# Mutating a nanobody against an HNH endonuclease domain-containing protein

The target is an HNH endonuclease domain-containing protein, and the sequence used may be just one domain of it.

Target sequence: MALLKQCSYRGCRKILRDNVKFCDYHQARFELEEKERYKEYQDRRLKDKEKKKQQQFYNSDSWKRVREAVVSDYLGIDIYEYYTTGRIVQGETVHHIIELKDNWSCRLDINNLIYLTERNHRKIHAIYDKSNKDKRIMQDKLFKIINKFQNDFII

Starting nanobody: DVQLVESGGGLVQPGGSLRLSCAASGDISRFPSVGWYRQAPGKQRELVATIYSLGNTKYADSVKGRFTISRDNAKNTVYLQMNSLRPEDTAVYYCNAERMSDDGDEIHYWGQGTLVTVSS

The two are predicted to dock like this:
């Protein structure tokens, strides 16, 4: 004689006969909830792994050498500011036009790198965060700026 | 926006000199590059000389050593000193100021032009 027991889902009162934990409805719901929980765990784990990979890259000798070359190539100035306002201001950070998370192979490509003030760096990231369309448009502008600087200052 | 007005054009004999001036209505130092272009009859407009706000200059090969571009920020004026003029320098000379829009497009501001004729 099998023991009768209630569905273990909170608030469910359905009586079960086959030594199962949930009724058919709540078994399906539990399975869906487990898939969602596992997906969230996997997403968090991938984010942490990505952050560590980027941290190691920014500490690398390869990055430090490329960063110095980029700063020298742009004469130490923010060329986005130069072309948009005419102001000559010292840059502070090297920006990856195509972000590391979107294409790792371009991480050391000098043609993917632009020297910016922190203010312009934050402004550009805010535009990237608005939408994928705004991001692509801004990336195209930054590539145009790089190409124009190379043409104006034939090196 | 800036308005550019050229002056100093005229008729000159081969080997002579002229100085072109470009007066700007606004702060010329706020433009990444300012320069001179020229267009001879039946030809495309071509770059003659550029001065960058960073201070460096660039010249077309045909005018190197003969032409000198300079800038006076206090007067908002760009100059083109043209020496050892040749008949092939005959053209309408245009002042140009260039910047980039927020969209990354090149924006050019042009003067009306001044005619330089080099002839016997």
């Amino acid at each position: 004689m099998a023991l009768l027991k209630q569905c273990s889902y909170r608030g469910c009162r359905k009586i079960l006969r086959d030594n199962v934990k949930f009724c058919d409805y709540h078994q399906a719901r539990f399975e869906l909830e487990e898939k969602e929980r596992y997906k969230e765990y996997q997403d968090r784990r991938l984010k942490d792994k990505e952050k560590k990979k980027q941290q190691q890259f920014y500490n690398s000798d390869s990055w430090k050498r490329v960063r110095e070359a980029v700063v020298s190539d742009y004469l130490g100035i923010d060329i986005y500011e130069y072309y948009t306002t005419g102001r000559i201001v010292q840059g502070e950070t090297v920006h990856h036009i195509i972000e590391l998370k979107d294409n790792w192979s371009c991480r050391l490509d000098i043609n993917n790198l632009i020297y910016l003030t922190e203010r312009n760096h934050r402004k550009i990231h805010a535009i990237y965060d608005k939408s994928n369309k705004d991001k692509r448009i801004m990336q195209d502008k930054l590539f145009k700026i790089i190409n124009k600087f190379q043409n104006d200052f034939i090196i | 926006d800036v308005q550019l007005v050229e002056s100093g054009g005229g008729l000159v004999q081969p080997g002579g000199s002229l100085r072109l001036s470009c007066a700007a209505s606004g702060d010329i130092s706020r433009f990444p590059s300012v320069g001179w272009y020229r267009q001879a009859p039946g030809k495309q407009r071509e770059l003659v000389a550029t001065i960058y706000s960073l201070g460096n200059t660039k010249y077309a090969d045909s005018v190197k050593g003969r032409f000198t571009i300079s800038r006076d920020n206090a007067k908002n004026t760009v100059y083109l000193q043209m020496n050892s003029l040749r008949p092939e320098d005959t053209a309408v000379y245009y002042c140009n100021a260039e910047r980039m829009s927020d969209d990354g497009d090149e924006i050019h501001y042009w003067g009306q032009g001044t005619l330089v004729t080099v002839s016997s």

The site is largely helical. One stretch of the target supplies Tyr80, Tyr82, Tyr83 and Thr84, flanked by the loop residues Ile77 and Ile88. Another runs from Met138 to Phe153, mixing lysines with hydrophobic side chains. Numbering is sequential along each chain and follows no antibody scheme.

All structures, and all verdicts on binding, come from computation rather than measurement. Each round mutates the running best, at first the starting nanobody, and mutations carry forward only if predicted binding improves.

## Round 1

What happens when the binder's Met100, in CDR3, changes to Leu?

Result: The mutant is predicted to bind about as well. Leucine keeps the backbone hydrogen bond to target Tyr83 and the contacts with Tyr83 and Ile145, while trading Lys148 for Thr84. Either hydrophobic side chain seems to fit.

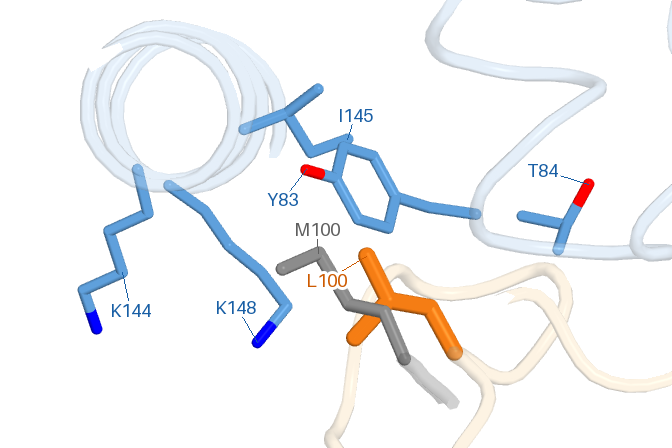
Met100 to Leu near target Tyr83, Thr84, Ile145 and Lys148, with the old side chain gray, the new one orange and target residues blue. Throughout, dashed lines are the polar contacts of just the one model drawn; only those that persist from model to model count as bonds in the text.

## Round 2

How does the binder respond to Glu98 to Ala and Ser101 to Lys, both in CDR3?

Result: Predicted binding hardly changes. Alanine gives up the salt bridge to target Lys148, and residue 101 stays peripheral, grazing target Lys141 instead of Thr84. The bridge may be dispensable, perhaps because binder Glu106 also pairs with that lysine in the starting design.

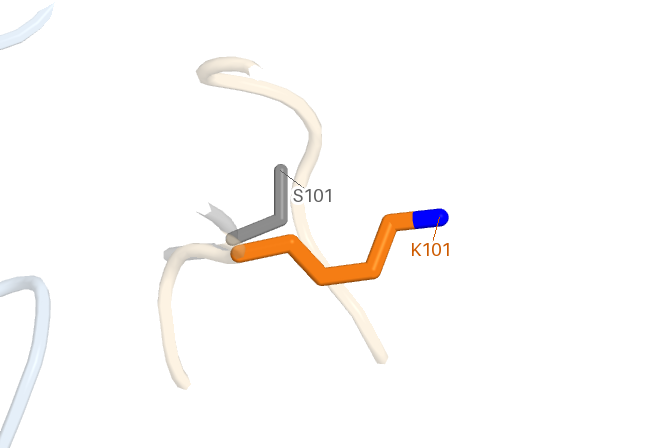
Ser101 to Lys, with no target residue near enough to draw.

## Round 3

What follows from Glu98 to Asp, Asp102 to Asn and Asp103 to Ile in CDR3?

Result: This variant, too, is predicted to bind about the same. Asp98 still pairs with target Lys148, and Asn102 retains the backbone hydrogen bond to target Lys141. Ile103 loses a salt bridge to Lys141, suggesting that this charge pair contributes little.

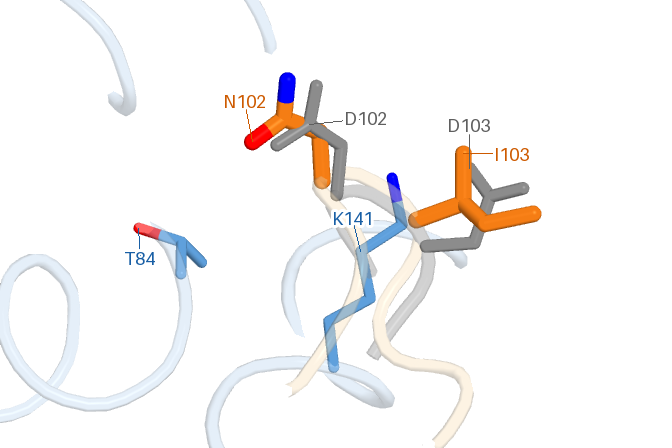
Asp102 to Asn and Asp103 to Ile beside target Thr84 and Lys141.

## Round 4

What is the effect of Val34 to Met in CDR1 with Tyr52 to Phe in CDR2?

Result: The pair is predicted to bind better and becomes the running best. Residue 34 has no lasting target contact in either form. Phe52 rests against target Asp152 and Phe153 as tyrosine did, and binder Met100 loses its backbone bond to target Tyr83. Dropping a hydroxyl may suit the nonpolar Phe153, but the contacts show no clear gain and neither mutation was tested alone.

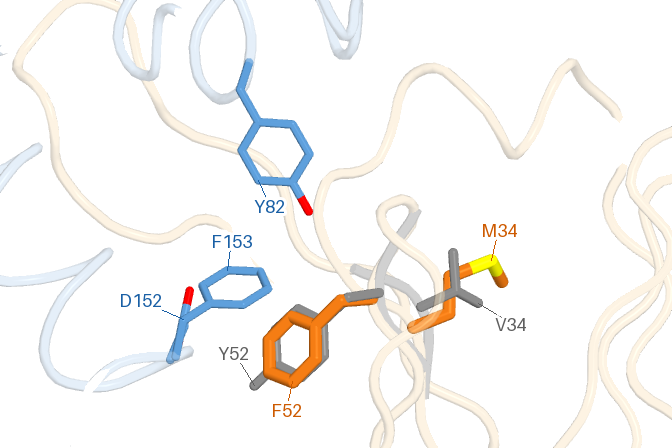
Tyr52 to Phe and Val34 to Met, with target Tyr82, Asp152 and Phe153.

## Round 5

How does Asp103 to Gly, in CDR3, compare with the running best?

Result: It is predicted to bind worse. In the running best, Asp103 makes a backbone hydrogen bond to target Lys144, whereas glycine only brushes Lys141 and Lys144. Binder Lys58 also loses its bond to the backbone of target Asp152. Since isoleucine was tolerated here in round 3, added loop flexibility is a likelier cause than lost charge.

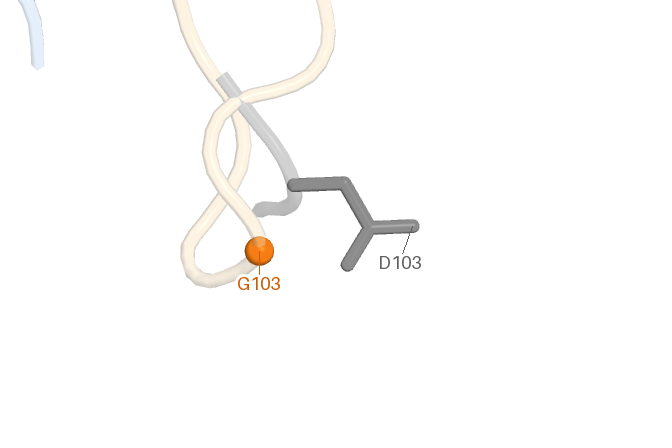
Asp103 to Gly, with no target residue within drawing range.

## Round 6

What do Phe52 to Ser in CDR2 and Gly104 to Arg in CDR3 do together?

Result: The design is predicted to bind far worse. Serine is too small to replace the ring against target Asp152 and Phe153, and binder Leu54 loses target Ile77. Arg104 gains a backbone hydrogen bond to target Lys141 but brings positive charge to a lysine-rich helix. Either mutation could be responsible.

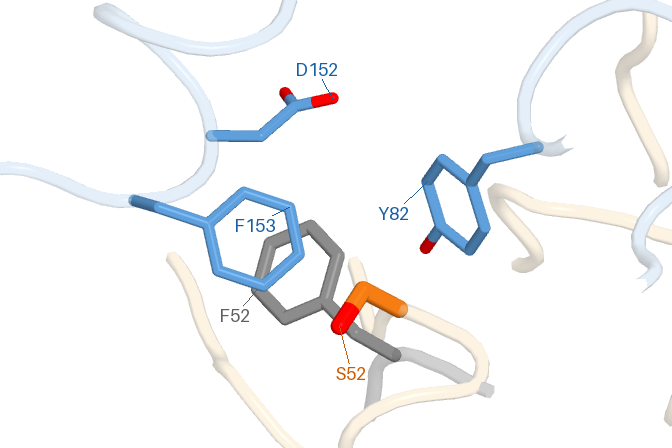
Phe52 to Ser near target Tyr82, Asp152 and Phe153.

## Round 7

What happens with Gly104 to Leu in CDR3?

Result: This mutant is predicted to bind better and takes over as the running best. Glycine merely skimmed two target lysines, but leucine nestles among target Tyr80, Lys141, Leu142 and Ile145. Binder Met100 regains its backbone bond to target Tyr83, and binder Asp102 forms one to target Tyr80. Covering this largely hydrophobic patch apparently outweighs the loss of polar links to target Lys144 and Tyr82.

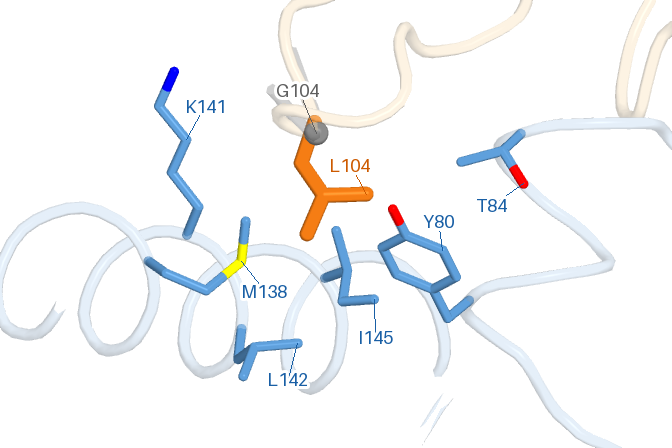
Gly104 to Leu among target Tyr80, Thr84, Met138, Lys141, Leu142 and Ile145, with the old binder laid onto the new pose.

## Round 8

How does the binder fare with Leu54 to Phe in CDR2, plus Asp102 to Ser and Leu104 to Gly in CDR3?

Result: It is predicted to bind much worse. Phe54 keeps leucine's target partners, Ile77, Tyr82, Ile88 and Phe153. Ser102 exchanges the backbone bond to target Tyr80 for one to Lys141 and loses a salt bridge to target Lys123. Gly104 vacates the hydrophobic patch, probably a major cost given round 7.

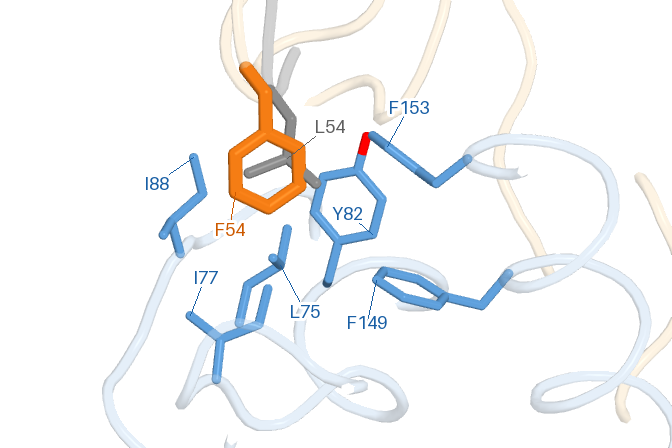
Leu54 to Phe, with target Ile77, Tyr82, Ile88 and Phe153.

## Round 9

What comes of Glu98 to Val and Met100 to Phe in CDR3?

Result: Far worse binding is predicted. Valine loses the salt bridge to target Lys148, while Phe100 preserves methionine's contacts with target Tyr83, Ile145 and Lys148. Losing that bridge was tolerated in round 2, so the contacts leave the drop unexplained. A rigid ring at 100 might fit awkwardly.

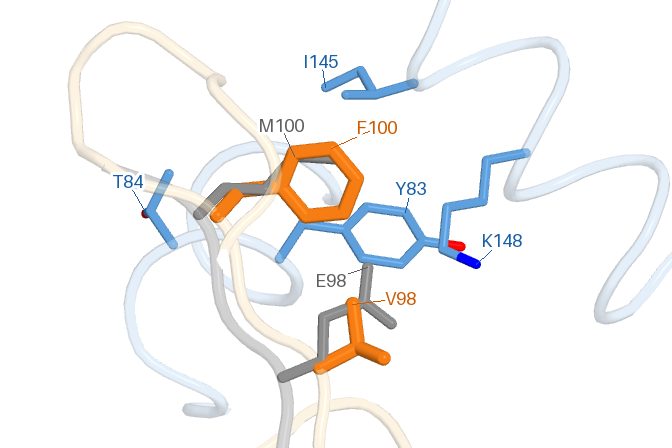
Met100 to Phe and Glu98 to Val near target Tyr83, Ile145 and Lys148.

## Round 10

What is the outcome of Phe31 to Asp in CDR1, with Arg99 to Pro and Leu104 to Ile in CDR3?

Result: The variant is predicted to bind far worse, and in a different pose. Binder residues 31 and 99, formerly at the fringe of the site, now reach target Lys64 and Arg67. Ile104 lies against target Arg122 and His125, away from leucine's patch. The mutations may have reshaped the loops, so this says little about isoleucine's fit at the original site.

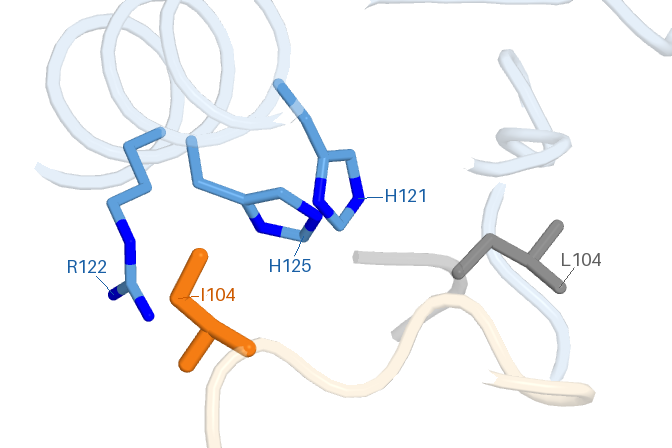
Leu104 to Ile by target His121, Arg122 and His125, with the old binder laid onto the new pose.

## Round 11

What does Pro32 to Ala do in CDR1?

Result: The mutant is predicted to bind comparably. Alanine keeps the backbone hydrogen bond to target Tyr82 and still touches Tyr82 and Tyr83, while binder Ser53 gains contact with target Tyr82. The proline ring appears unnecessary for this fit.

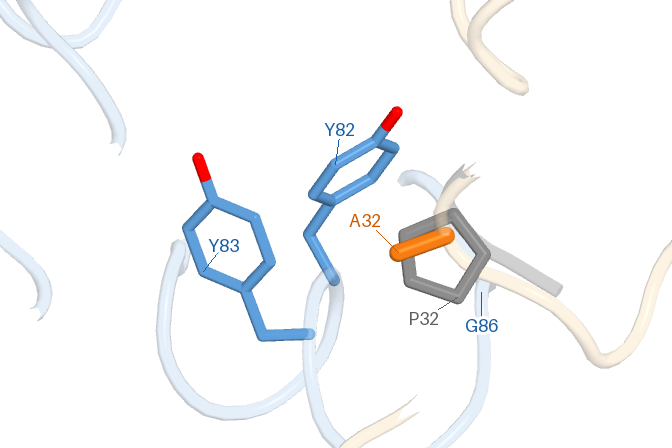
Pro32 to Ala next to target Tyr82, Tyr83 and Gly86.

## Round 12

How do Met100 to Leu, Asp102 to Glu and Leu104 to Phe combine in CDR3?

Result: Together they are predicted to bind much worse. Leu100 loses the backbone bond to target Tyr83, Glu102 loses the links to target Tyr80 and Lys123, and Phe104 reaches target Thr84 but misses Leu142. Leu100 alone was neutral earlier, so the larger side chains at 102 and 104 may be displacing the loop.

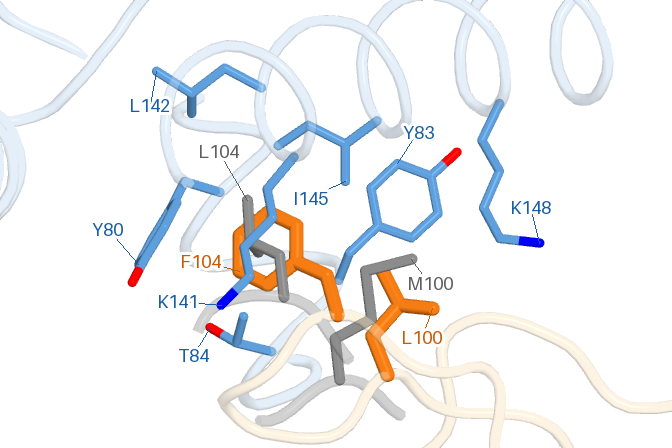
Leu104 to Phe and Met100 to Leu, with target Tyr80, Tyr83, Thr84, Leu142 and Ile145.

## Round 13

What happens with Ser101 to Arg and Asp103 to Pro in CDR3?

Result: The pair is predicted to bind far worse. Arg101 finds no stable partner, and Pro103 loses the backbone hydrogen bond to target Lys141. Binder Met100 and Leu104 slip off target Ile145 and Leu142, respectively. Proline's restricted backbone may distort the loop, though arginine could share the blame.

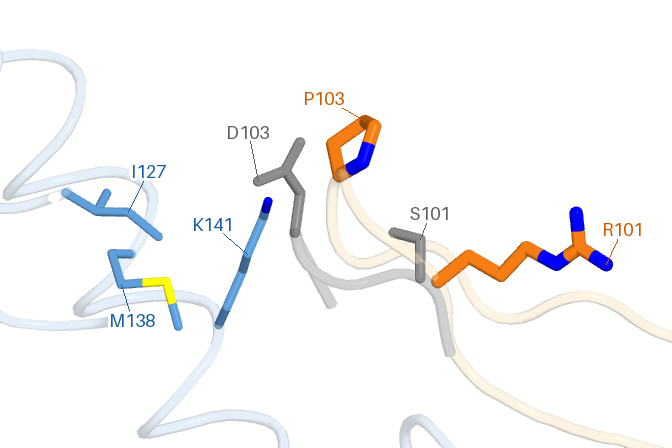
Asp103 to Pro and Ser101 to Arg, with target Ile127, Met138 and Lys141.

## Round 14

What is the effect of Leu54 to Phe in CDR2, with Met100 to Leu and Asp102 to Pro in CDR3?

Result: The design is predicted to bind about equally well. Phe54 keeps target Tyr82 and Phe153 but loses Ile77 and Ile88. Leu100 holds target Tyr83 while leaving Ile145 and Lys148. Pro102 keeps the backbone bond to target Tyr80 without the Lys123 salt bridge, and binder Leu104 extends to target Met138. Gains and losses may cancel.

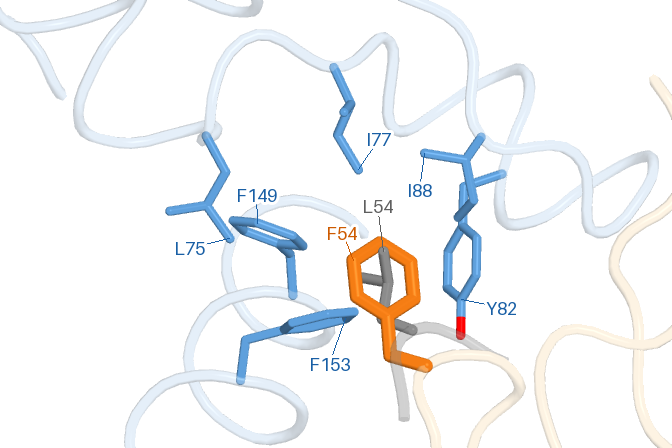
Leu54 to Phe amid target Leu75, Ile77, Tyr82, Ile88, Phe149 and Phe153.

## Round 15

What follows from Ser53 to Gly in CDR2, with Met100 to Leu and Asp102 to Pro in CDR3?

Result: This combination is predicted to bind better and is the new running best. Gly53 forms a backbone hydrogen bond to target Tyr82, which serine only grazed. Leu100 and Pro102 behave as in round 14, and binder Leu104 again reaches target Met138. Glycine may let CDR2 settle closer, and proline may steady CDR3. The advantage over round 14 could come from Gly53, from retaining Leu54, or both.

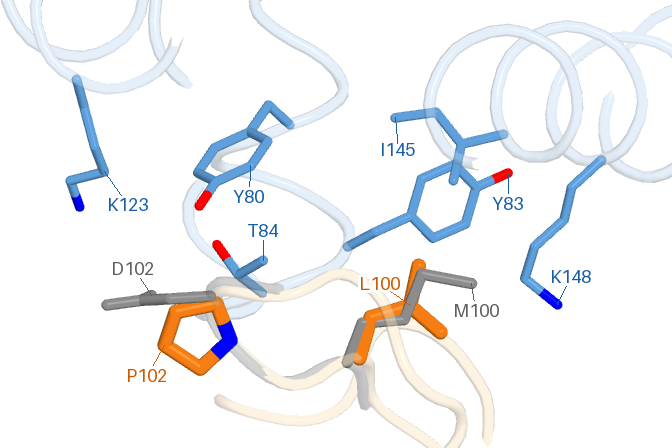
Met100 to Leu and Asp102 to Pro near target Tyr80, Tyr83, Lys123, Ile145 and Lys148.

## Round 16

How does the binder respond to Pro32 to Leu in CDR1, Phe52 to His in CDR2 and Leu104 to Val in CDR3?

Result: It is predicted to bind far worse. Leu32 and His52 keep their predecessors' contacts, but the shorter Val104 loses target Tyr80, Met138 and Leu142. The backbone bonds from binder Leu100 and Pro102 to target Tyr83 and Tyr80 also disappear. An underfilled patch is a plausible cause, though valine was not tested alone.

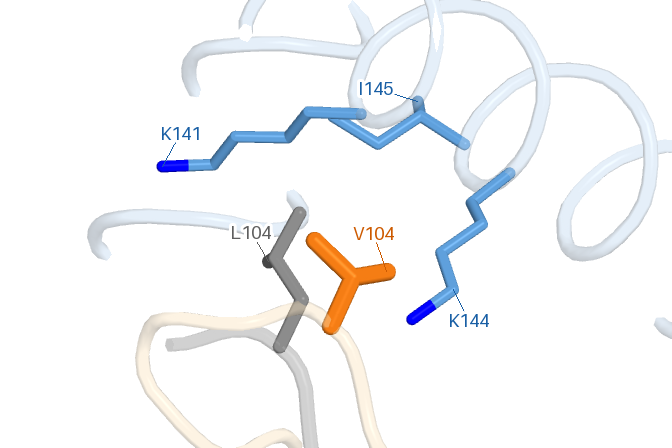
Leu104 to Val by target Lys141, Lys144 and Ile145, with the old binder laid onto the new pose.

## What this target wants

The overall best is the round 15 design, predicted with a confident interface to bind far better than the start. It carries Val34 to Met, Tyr52 to Phe, Ser53 to Gly, Met100 to Leu, Asp102 to Pro and Gly104 to Leu.

Final nanobody: DVQLVESGGGLVQPGGSLRLSCAASGDISRFPSMGWYRQAPGKQRELVATIFGLGNTKYADSVKGRFTISRDNAKNTVYLQMNSLRPEDTAVYYCNAERLSPDLDEIHYWGQGTLVTVSS

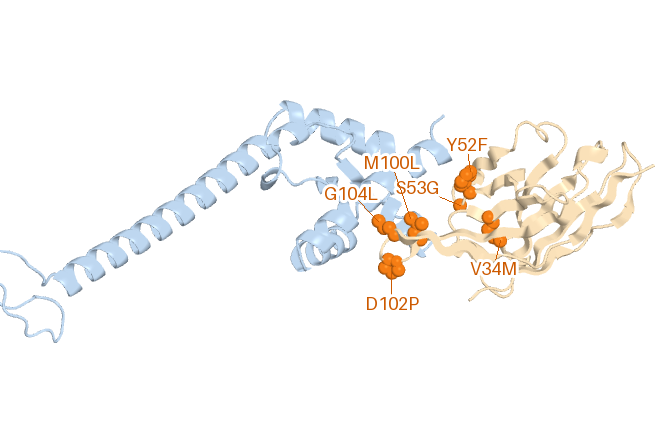
The final complex, with the target pale blue, the binder pale orange and side chains that differ from the start as orange spheres.

The predictions favor covering two hydrophobic areas. Binder position 104 wants leucine against target Tyr80, Met138, Leu142 and Ile145, the only gain traced to a single mutation. In CDR2, Phe52 and Leu54 are favored around target Phe153, with Leu54 also reaching target Ile77, Tyr82 and Ile88.

Backbone hydrogen bonds to the target's tyrosines complete the core of the interface. Binder Pro32 (or Ala) and Gly53 meet Tyr82, Leu100 (or Met) meets Tyr83, and Pro102 (or Asp) meets Tyr80. Individual salt bridges appear more negotiable.

The predictions argue against glycine at binder position 103 or 104. More tentatively, since these came in combinations, they disfavor serine or histidine at 52, phenylalanine at 100, proline at 103, and replacing Leu104 with a shorter, aromatic or charged side chain.